Q: The target is alkyl hydroperoxide reductase C: MLTVGDKFPAFKLKATVSIENLDKAFAEISNDSYKGKWLCVFFYPKDFTFVCPTEIKGFADLNAQFADRDCQVLAGSTDSEFVHLAWRKDHKDLRDLPFPMLADINKDLSRELGILDAEGVAKRATFLVDPQGVIRFAYVTDGSVGRNPQEVLRVLDALQTDELCPCNWQQGEATLKVA

The starting minibinder is: GRHMSNDELADIEEAFAAILLNDEASEEELERALEQLQDMAENGDFSEDQLEEILRFIEAFQNMMENRRRRH

Backbone model:
Amino acid sequence: MLTVGDKFPAFKLKATVSIENLDKAFAEISNDSYKGKWLCVFFYPKDFTFVCPTEIKGFADLNAQFADRDCQVLAGSTDSEFVHLAWRKDHKDLRDLPFPMLADINKDLSRELGILDAEGVAKRATFLVDPQGVIRFAYVTDGSVGRNPQEVLRVLDALQTDELCPCNWQQGEATLKVA
Amino acid sequence: GRHMSNDELADIEEAFAAILLNDEASEEELERALEQLQDMAENGDFSEDQLEEILRFIEAFQNMMENRRRRH
């Protein structure tokens, strides 16, 4: 598994960005699509499951706060852009999703990240990537544990201070100084 | 035979996605489309990766049809 200090792999993937019509449903997204921004790239195993929509909705609810910090959120799975489109149309919490859903259909990105499991789906992994393409945060939860998008946002805030943050640090609290 | 190209598979999926985006599609139209997809998966000349992709799309189609029935 790639981790803190590694370069996020090169990728160029179809993504589902809208459900209004096929002319606007898809875009091609790469490492260069959001130049100068941080990325929050999170993966989930499969479309059409009960657990994954609640996690995706959690990131969606915080999207404006990520955007305020110059961070683009990207969801991803090994399902196709057409499966993503179908799922968004079918699920009320996904209709107005404010960020792209990446289709890692050939599984190369998940494999290069080291998060492809034995069933050929992505683990529940979350990466924060800085504007230089370096992974600054990576965590993976077991399949029975939903993620906490608020913790990802807290870590992003701490990373962007470029200072030492104490345990359980929250935005607005003092940082530590090296003596 | 030769395996279908990825562009040809994408054209197939796009055609069936247009049916899924059509809110006025009848249940009978969706059932015929699903049967077509299933026939293509059984009889088509797909690579292993392409077959996995189309089977996942078929599963998505089935889930949408089932959920639509439960809402009515």

A: All structures and outcomes here are model predictions, untested by experiment.

Q: True or false: relative to the starting design, A60M would favor binding.

A: False; it is predicted to disfavor binding strongly. The binder's A60, in helix 3, sits against the target's F48 and V83. With methionine, no reliable binding arrangement emerges, suggesting that this hydrophobic spot has room only for a small side chain. The starting design remains the parent.

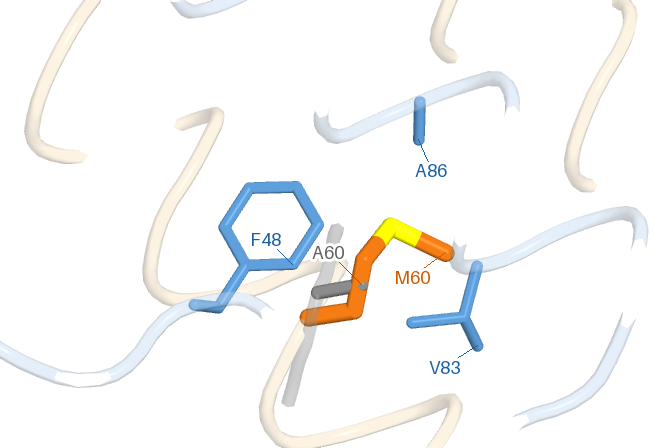
A60M beside target F48, V83 and A86, with the old side chain gray, the new one orange and target residues blue. Only one of the repeated predictions is pictured each time, with dashes for its possible hydrogen bonds; only those that persist from model to model count as bonds in the text.

Q: Does L21N leave binding unchanged?

A: No, predicted binding drops sharply. The binder's L21, in helix 1, rests against the target's N21, L22 and L85. The variant cannot be placed with confidence, probably because a polar amide is a poor partner for those leucines.

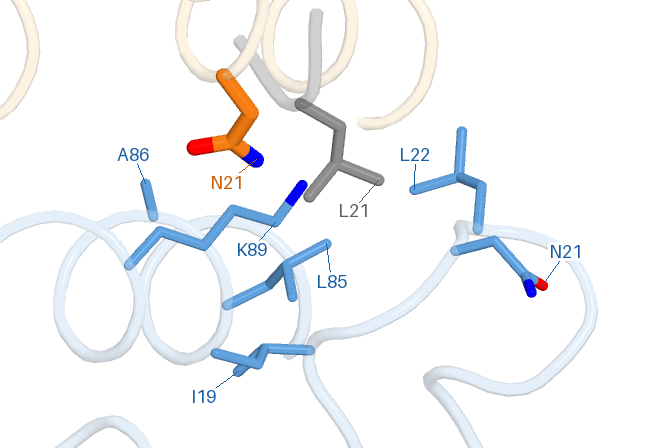
L21N with target I19, N21, L22, L85, A86 and K89.

Q: Is R56N expected to be affinity-enhancing or affinity-reducing?

A: Expected to be reducing. R56, in binder helix 3, forms a salt bridge with target D79 and a hydrogen bond to the backbone of target D47. Shorter, neutral asparagine loses both and only grazes the target's K46 and V83. A new salt bridge from binder E59 to K46 apparently cannot compensate.

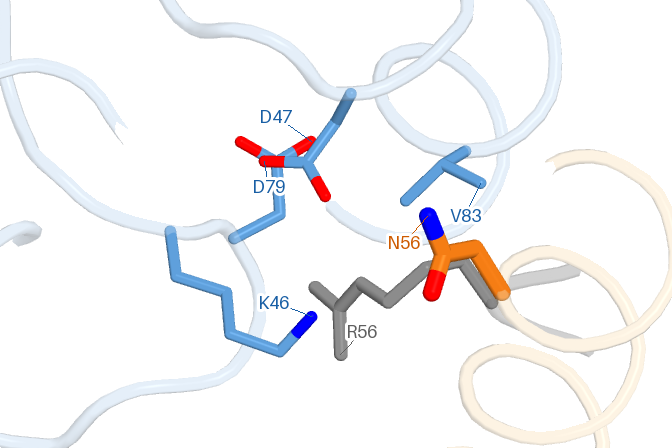
R56N with target K46, D47, D79 and V83.

Q: True or false: A17E would favor binding over the parent.

A: False; the predicted loss is large. A17, in binder helix 1, lightly brushes the target's L22, F82 and L85. Glutamate leaves the complex without a dependable model, plausibly because it pushes bulk and charge into a hydrophobic patch.

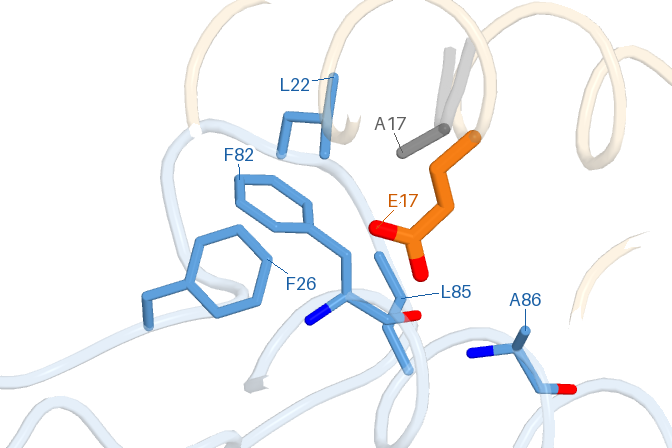
A17E laid onto the parent's pose, with target L22, F26, F82, L85 and A86.

Q: Does S47K leave binding unchanged?

A: No, predicted binding goes up. Neither serine nor lysine at this binder loop position keeps a steady contact with the target, so the contacts do not explain the gain. S47K joins the parent.

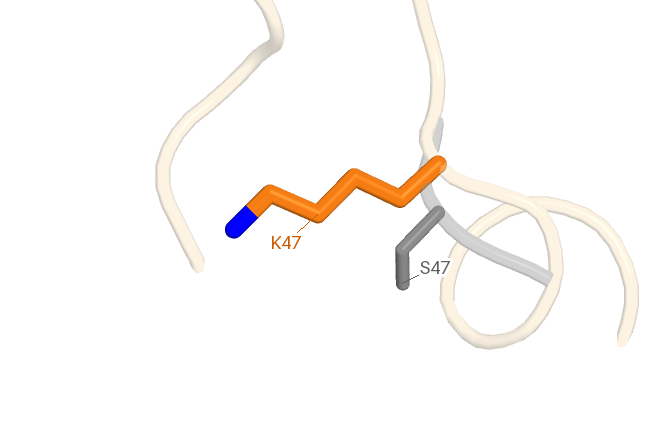
S47K, with no target residue close enough to be drawn.

Q: Is F57W expected to raise or lower affinity?

A: Expected to lower it greatly. F57, in binder helix 3, lies against the target's F82 and V83. Tryptophan meets L22 and F82 instead, and the binder shifts. Its E13 and E14 leave F82, and its L21 leaves L22, although new contacts appear, including a salt bridge from binder D23 to target R95. The larger ring seems not to fit the original arrangement.

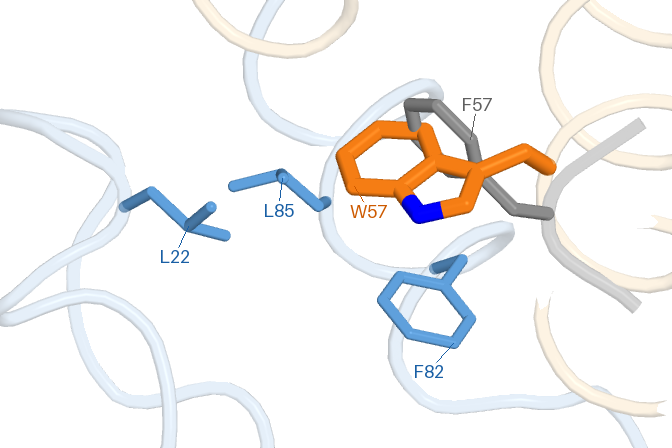
F57W, with the old binder laid onto the new pose, beside target L22, F82 and L85.

Q: True or false: R56D would favor binding.

A: False; it is predicted to disfavor binding heavily. Aspartate pairs with the target's K46, whose charge arginine had to tolerate, and touches V83. But it loses the hydrogen bond to target D47 and puts a negative charge beside D79. Trading that salt bridge for repulsion probably outweighs the new pairing.

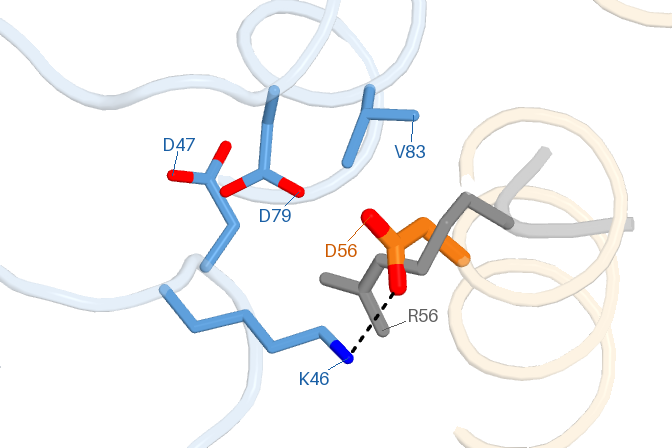
R56D with target K46, D47, D79 and V83.

Q: Does L20I leave binding unchanged?

A: No, modelled binding improves. In binder helix 1, leucine only skims the target's A86 and K89, whereas isoleucine settles against both, though binder M64 loses touch with K89. Branching nearer the backbone may suit this stretch of target helix better. L20I is carried forward.

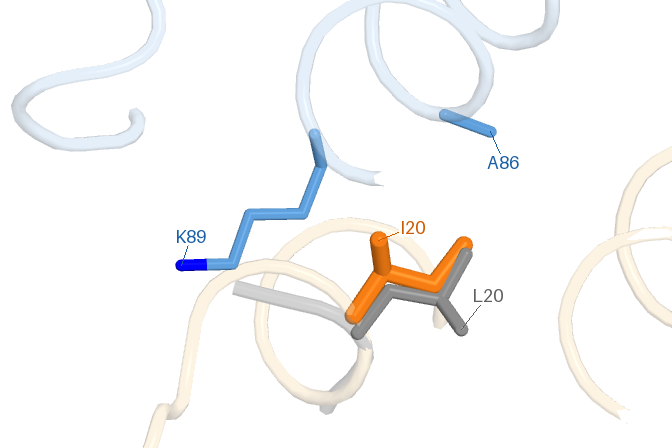
L20I with target A86 and K89.

Q: Is E13S expected to enhance or reduce affinity?

A: Expected to reduce it. Both side chains, in binder helix 1, touch the target's F82, and binder A17 now reaches it too. The contacts give no clear cause, though serine offers the ring less surface and is less favorable in a helix.

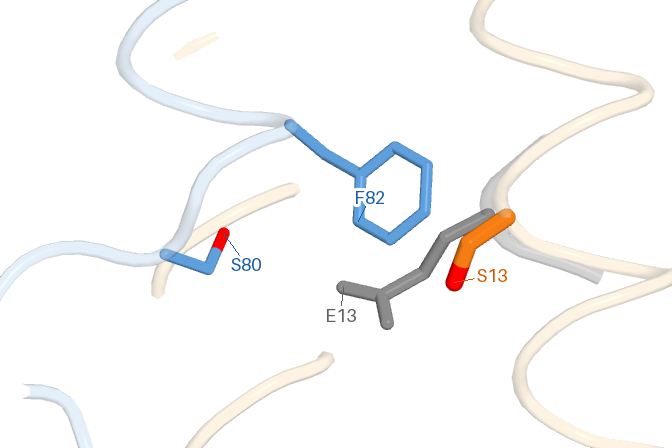
E13S with target S80 and F82.

Q: True or false: E53T would favor binding.

A: False; predicted binding weakens. E53, in binder helix 3, lies against the target's S80 and I105, and threonine keeps only I105. Binder R56 also swaps its hydrogen bond to target D47 for bonds to T78. The shorter reach and this rearrangement may both contribute.

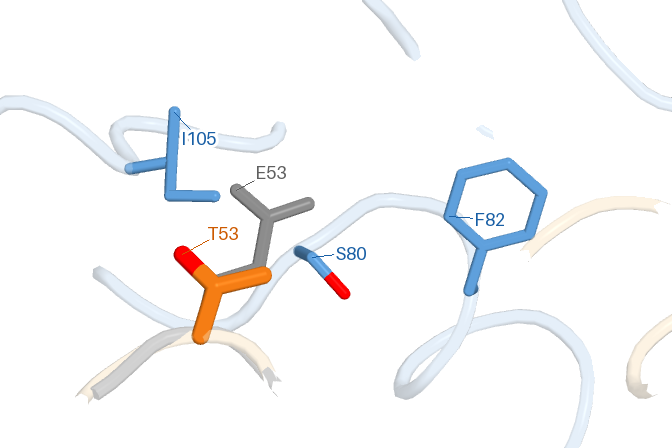
E53T with target S80, F82 and I105.

Q: Does R56E leave binding unchanged?

A: No, predicted binding falls steeply, and no trustworthy placement is found. Glutamate is longer than aspartate, but presumably has the same problem: a negative charge where arginine paired with the target's D79 and donated a hydrogen bond to D47.

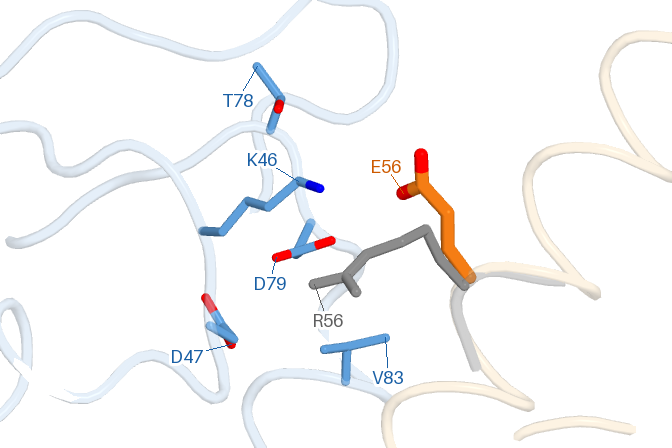
R56E laid onto the parent's pose, with target K46, D47, T78, D79 and V83.

Q: Is M64V expected to be enhancing or reducing?

A: Expected to be neither. Methionine, in binder helix 3, touches the target's D90; valine keeps that and adds F48. Helix 1 also gains contacts, such as binder A10 with target F82, yet with no clear benefit. The position seems to tolerate a smaller hydrophobic residue, and the parent keeps M64.

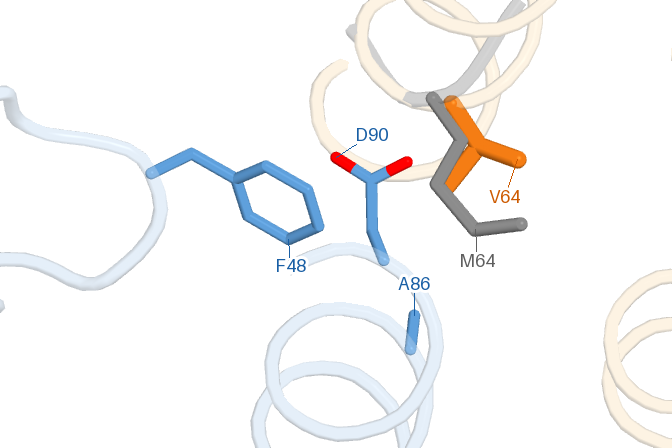
M64V with target F48, A86 and D90.

Q: True or false: R56W would favor binding.

A: False; a large loss is predicted. Tryptophan gives up arginine's links to the target's D47 and D79 and hardly meets V83. Binder E14 loses target F82 and binder F57 loses V83, while binder E59 pairs with K46. Bulk apparently cannot replace a well-placed positive charge.

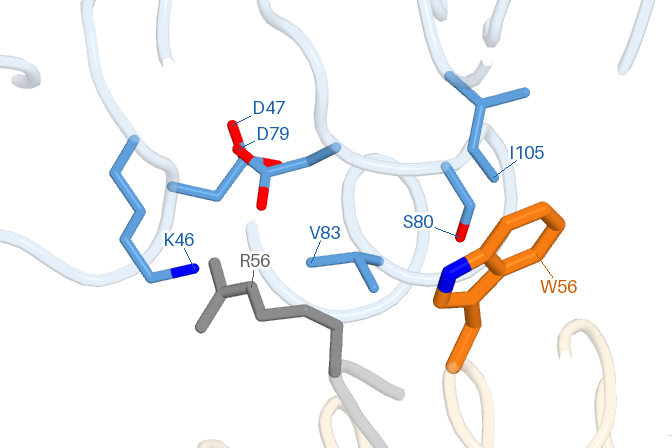
R56W with target K46, D47, D79, S80, V83 and I105.

Q: Does N67G leave binding unchanged?

A: No, computed binding drops a long way. N67, late in binder helix 3, hydrogen-bonds to the target's D90, which glycine scarcely reaches. The lost bond is a likely cause, and glycine may also loosen the helix.

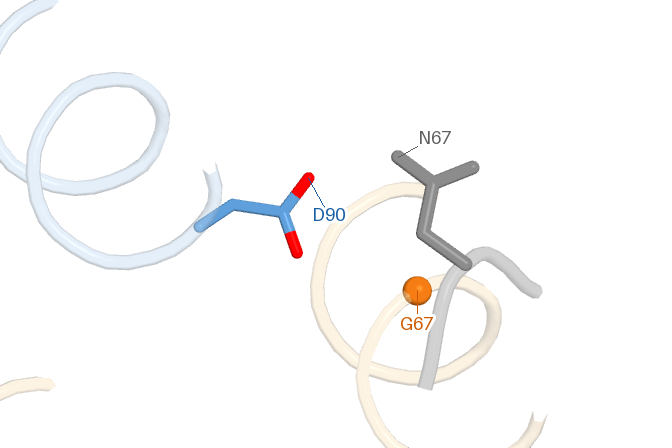
N67G with target D90.

Q: Is E13L expected to raise or lower affinity?

A: Expected to raise it. Leucine keeps the contact with target F82, and binder A17 and I20 now rest against target L85, although binder E53 comes near the like-charged target E81. Together with the serine result, this suggests that the ring prefers a sizeable nonpolar neighbor and that removing the charge is not enough. E13L enters the parent.

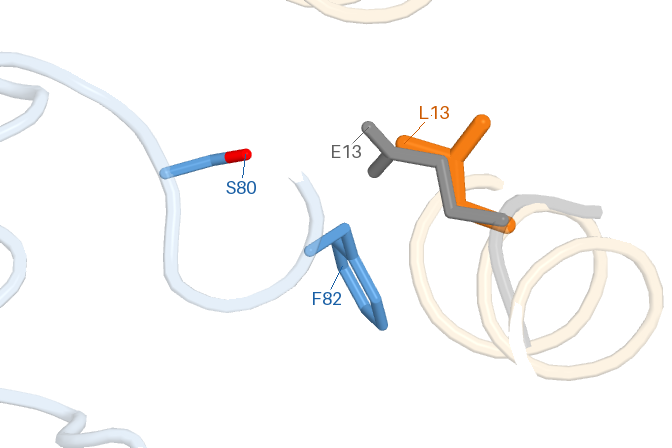
E13L with target S80 and F82.

Q: True or false: H3R would favor binding.

A: False; predicted binding is about the same. Neither residue, in the loop at the binder's N terminus, makes a lasting contact with the target. The parent keeps H3.

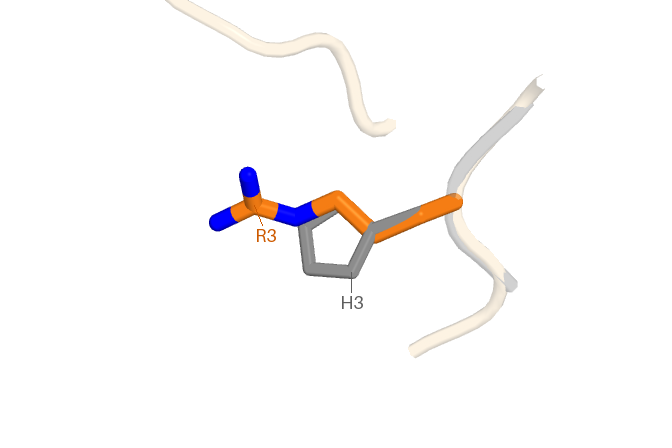
H3R, with no target residue near enough to be drawn.

Q: Does R56D leave binding unchanged in the current parent?

A: No, predicted binding again falls sharply. Here arginine lies against the target's K46 and still pairs with D79. With aspartate, the binder has no credible placement, so L20I and E13L do not offset what is probably the same charge mismatch.

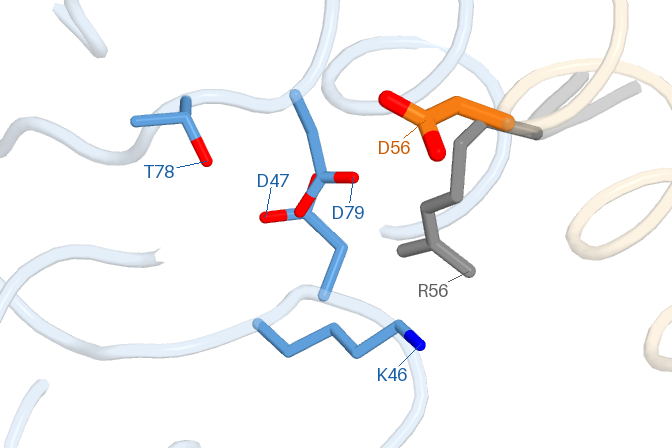
R56D with target K46, D47, T78 and D79.

Q: Which design is best overall?

A: The one carrying E13L/L20I/S47K, which is predicted to bind far better than the start and has a confidently modelled interface: GRHMSNDELADILEAFAAIILNDEASEEELERALEQLQDMAENGDFKEDQLEEILRFIEAFQNMMENRRRRH

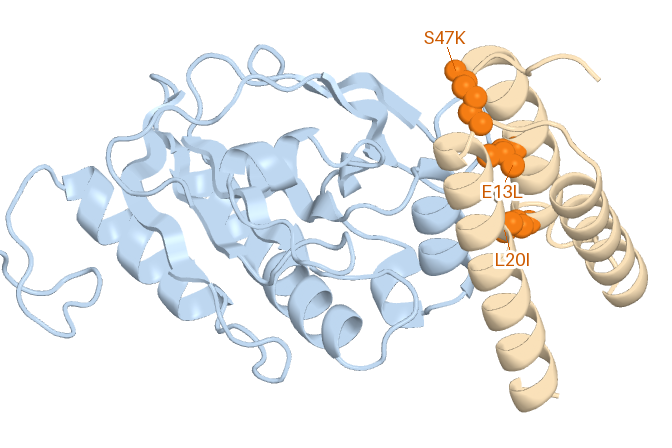
The whole final complex, with the target pale blue, the binder pale orange and side chains that differ from the start as orange spheres.

Q: What does this target want from a binder?

A: The predictions favor a close-fitting hydrophobic core from helices 1 and 3. In helix 1, that means leucine at 13 against target F82, a small alanine at 17 against L85, isoleucine at 20 against L85, A86 and K89, and leucine at 21 against I19, N21, L22 and L85. In helix 3, it means phenylalanine at 57 against target F82 and V83, and alanine at 60 against F48 and V83. Position 64 accepts methionine or valine.

Around that core, they favor arginine at 56 for target D79, where every replacement tried does worse, asparagine at 67 for D90, and glutamate over threonine at 53 for S80 and I105. Binder D23, E52 and R71 form modelled salt bridges with target K89, K107 and D90, respectively, but none is varied. Lysine at 47 is favored for reasons the contacts leave open.

The predictions argue against extra bulk at 57 or 60, glutamate at 17, small polar residues at 13 or 21, glycine at 67, and negative charge facing target D79.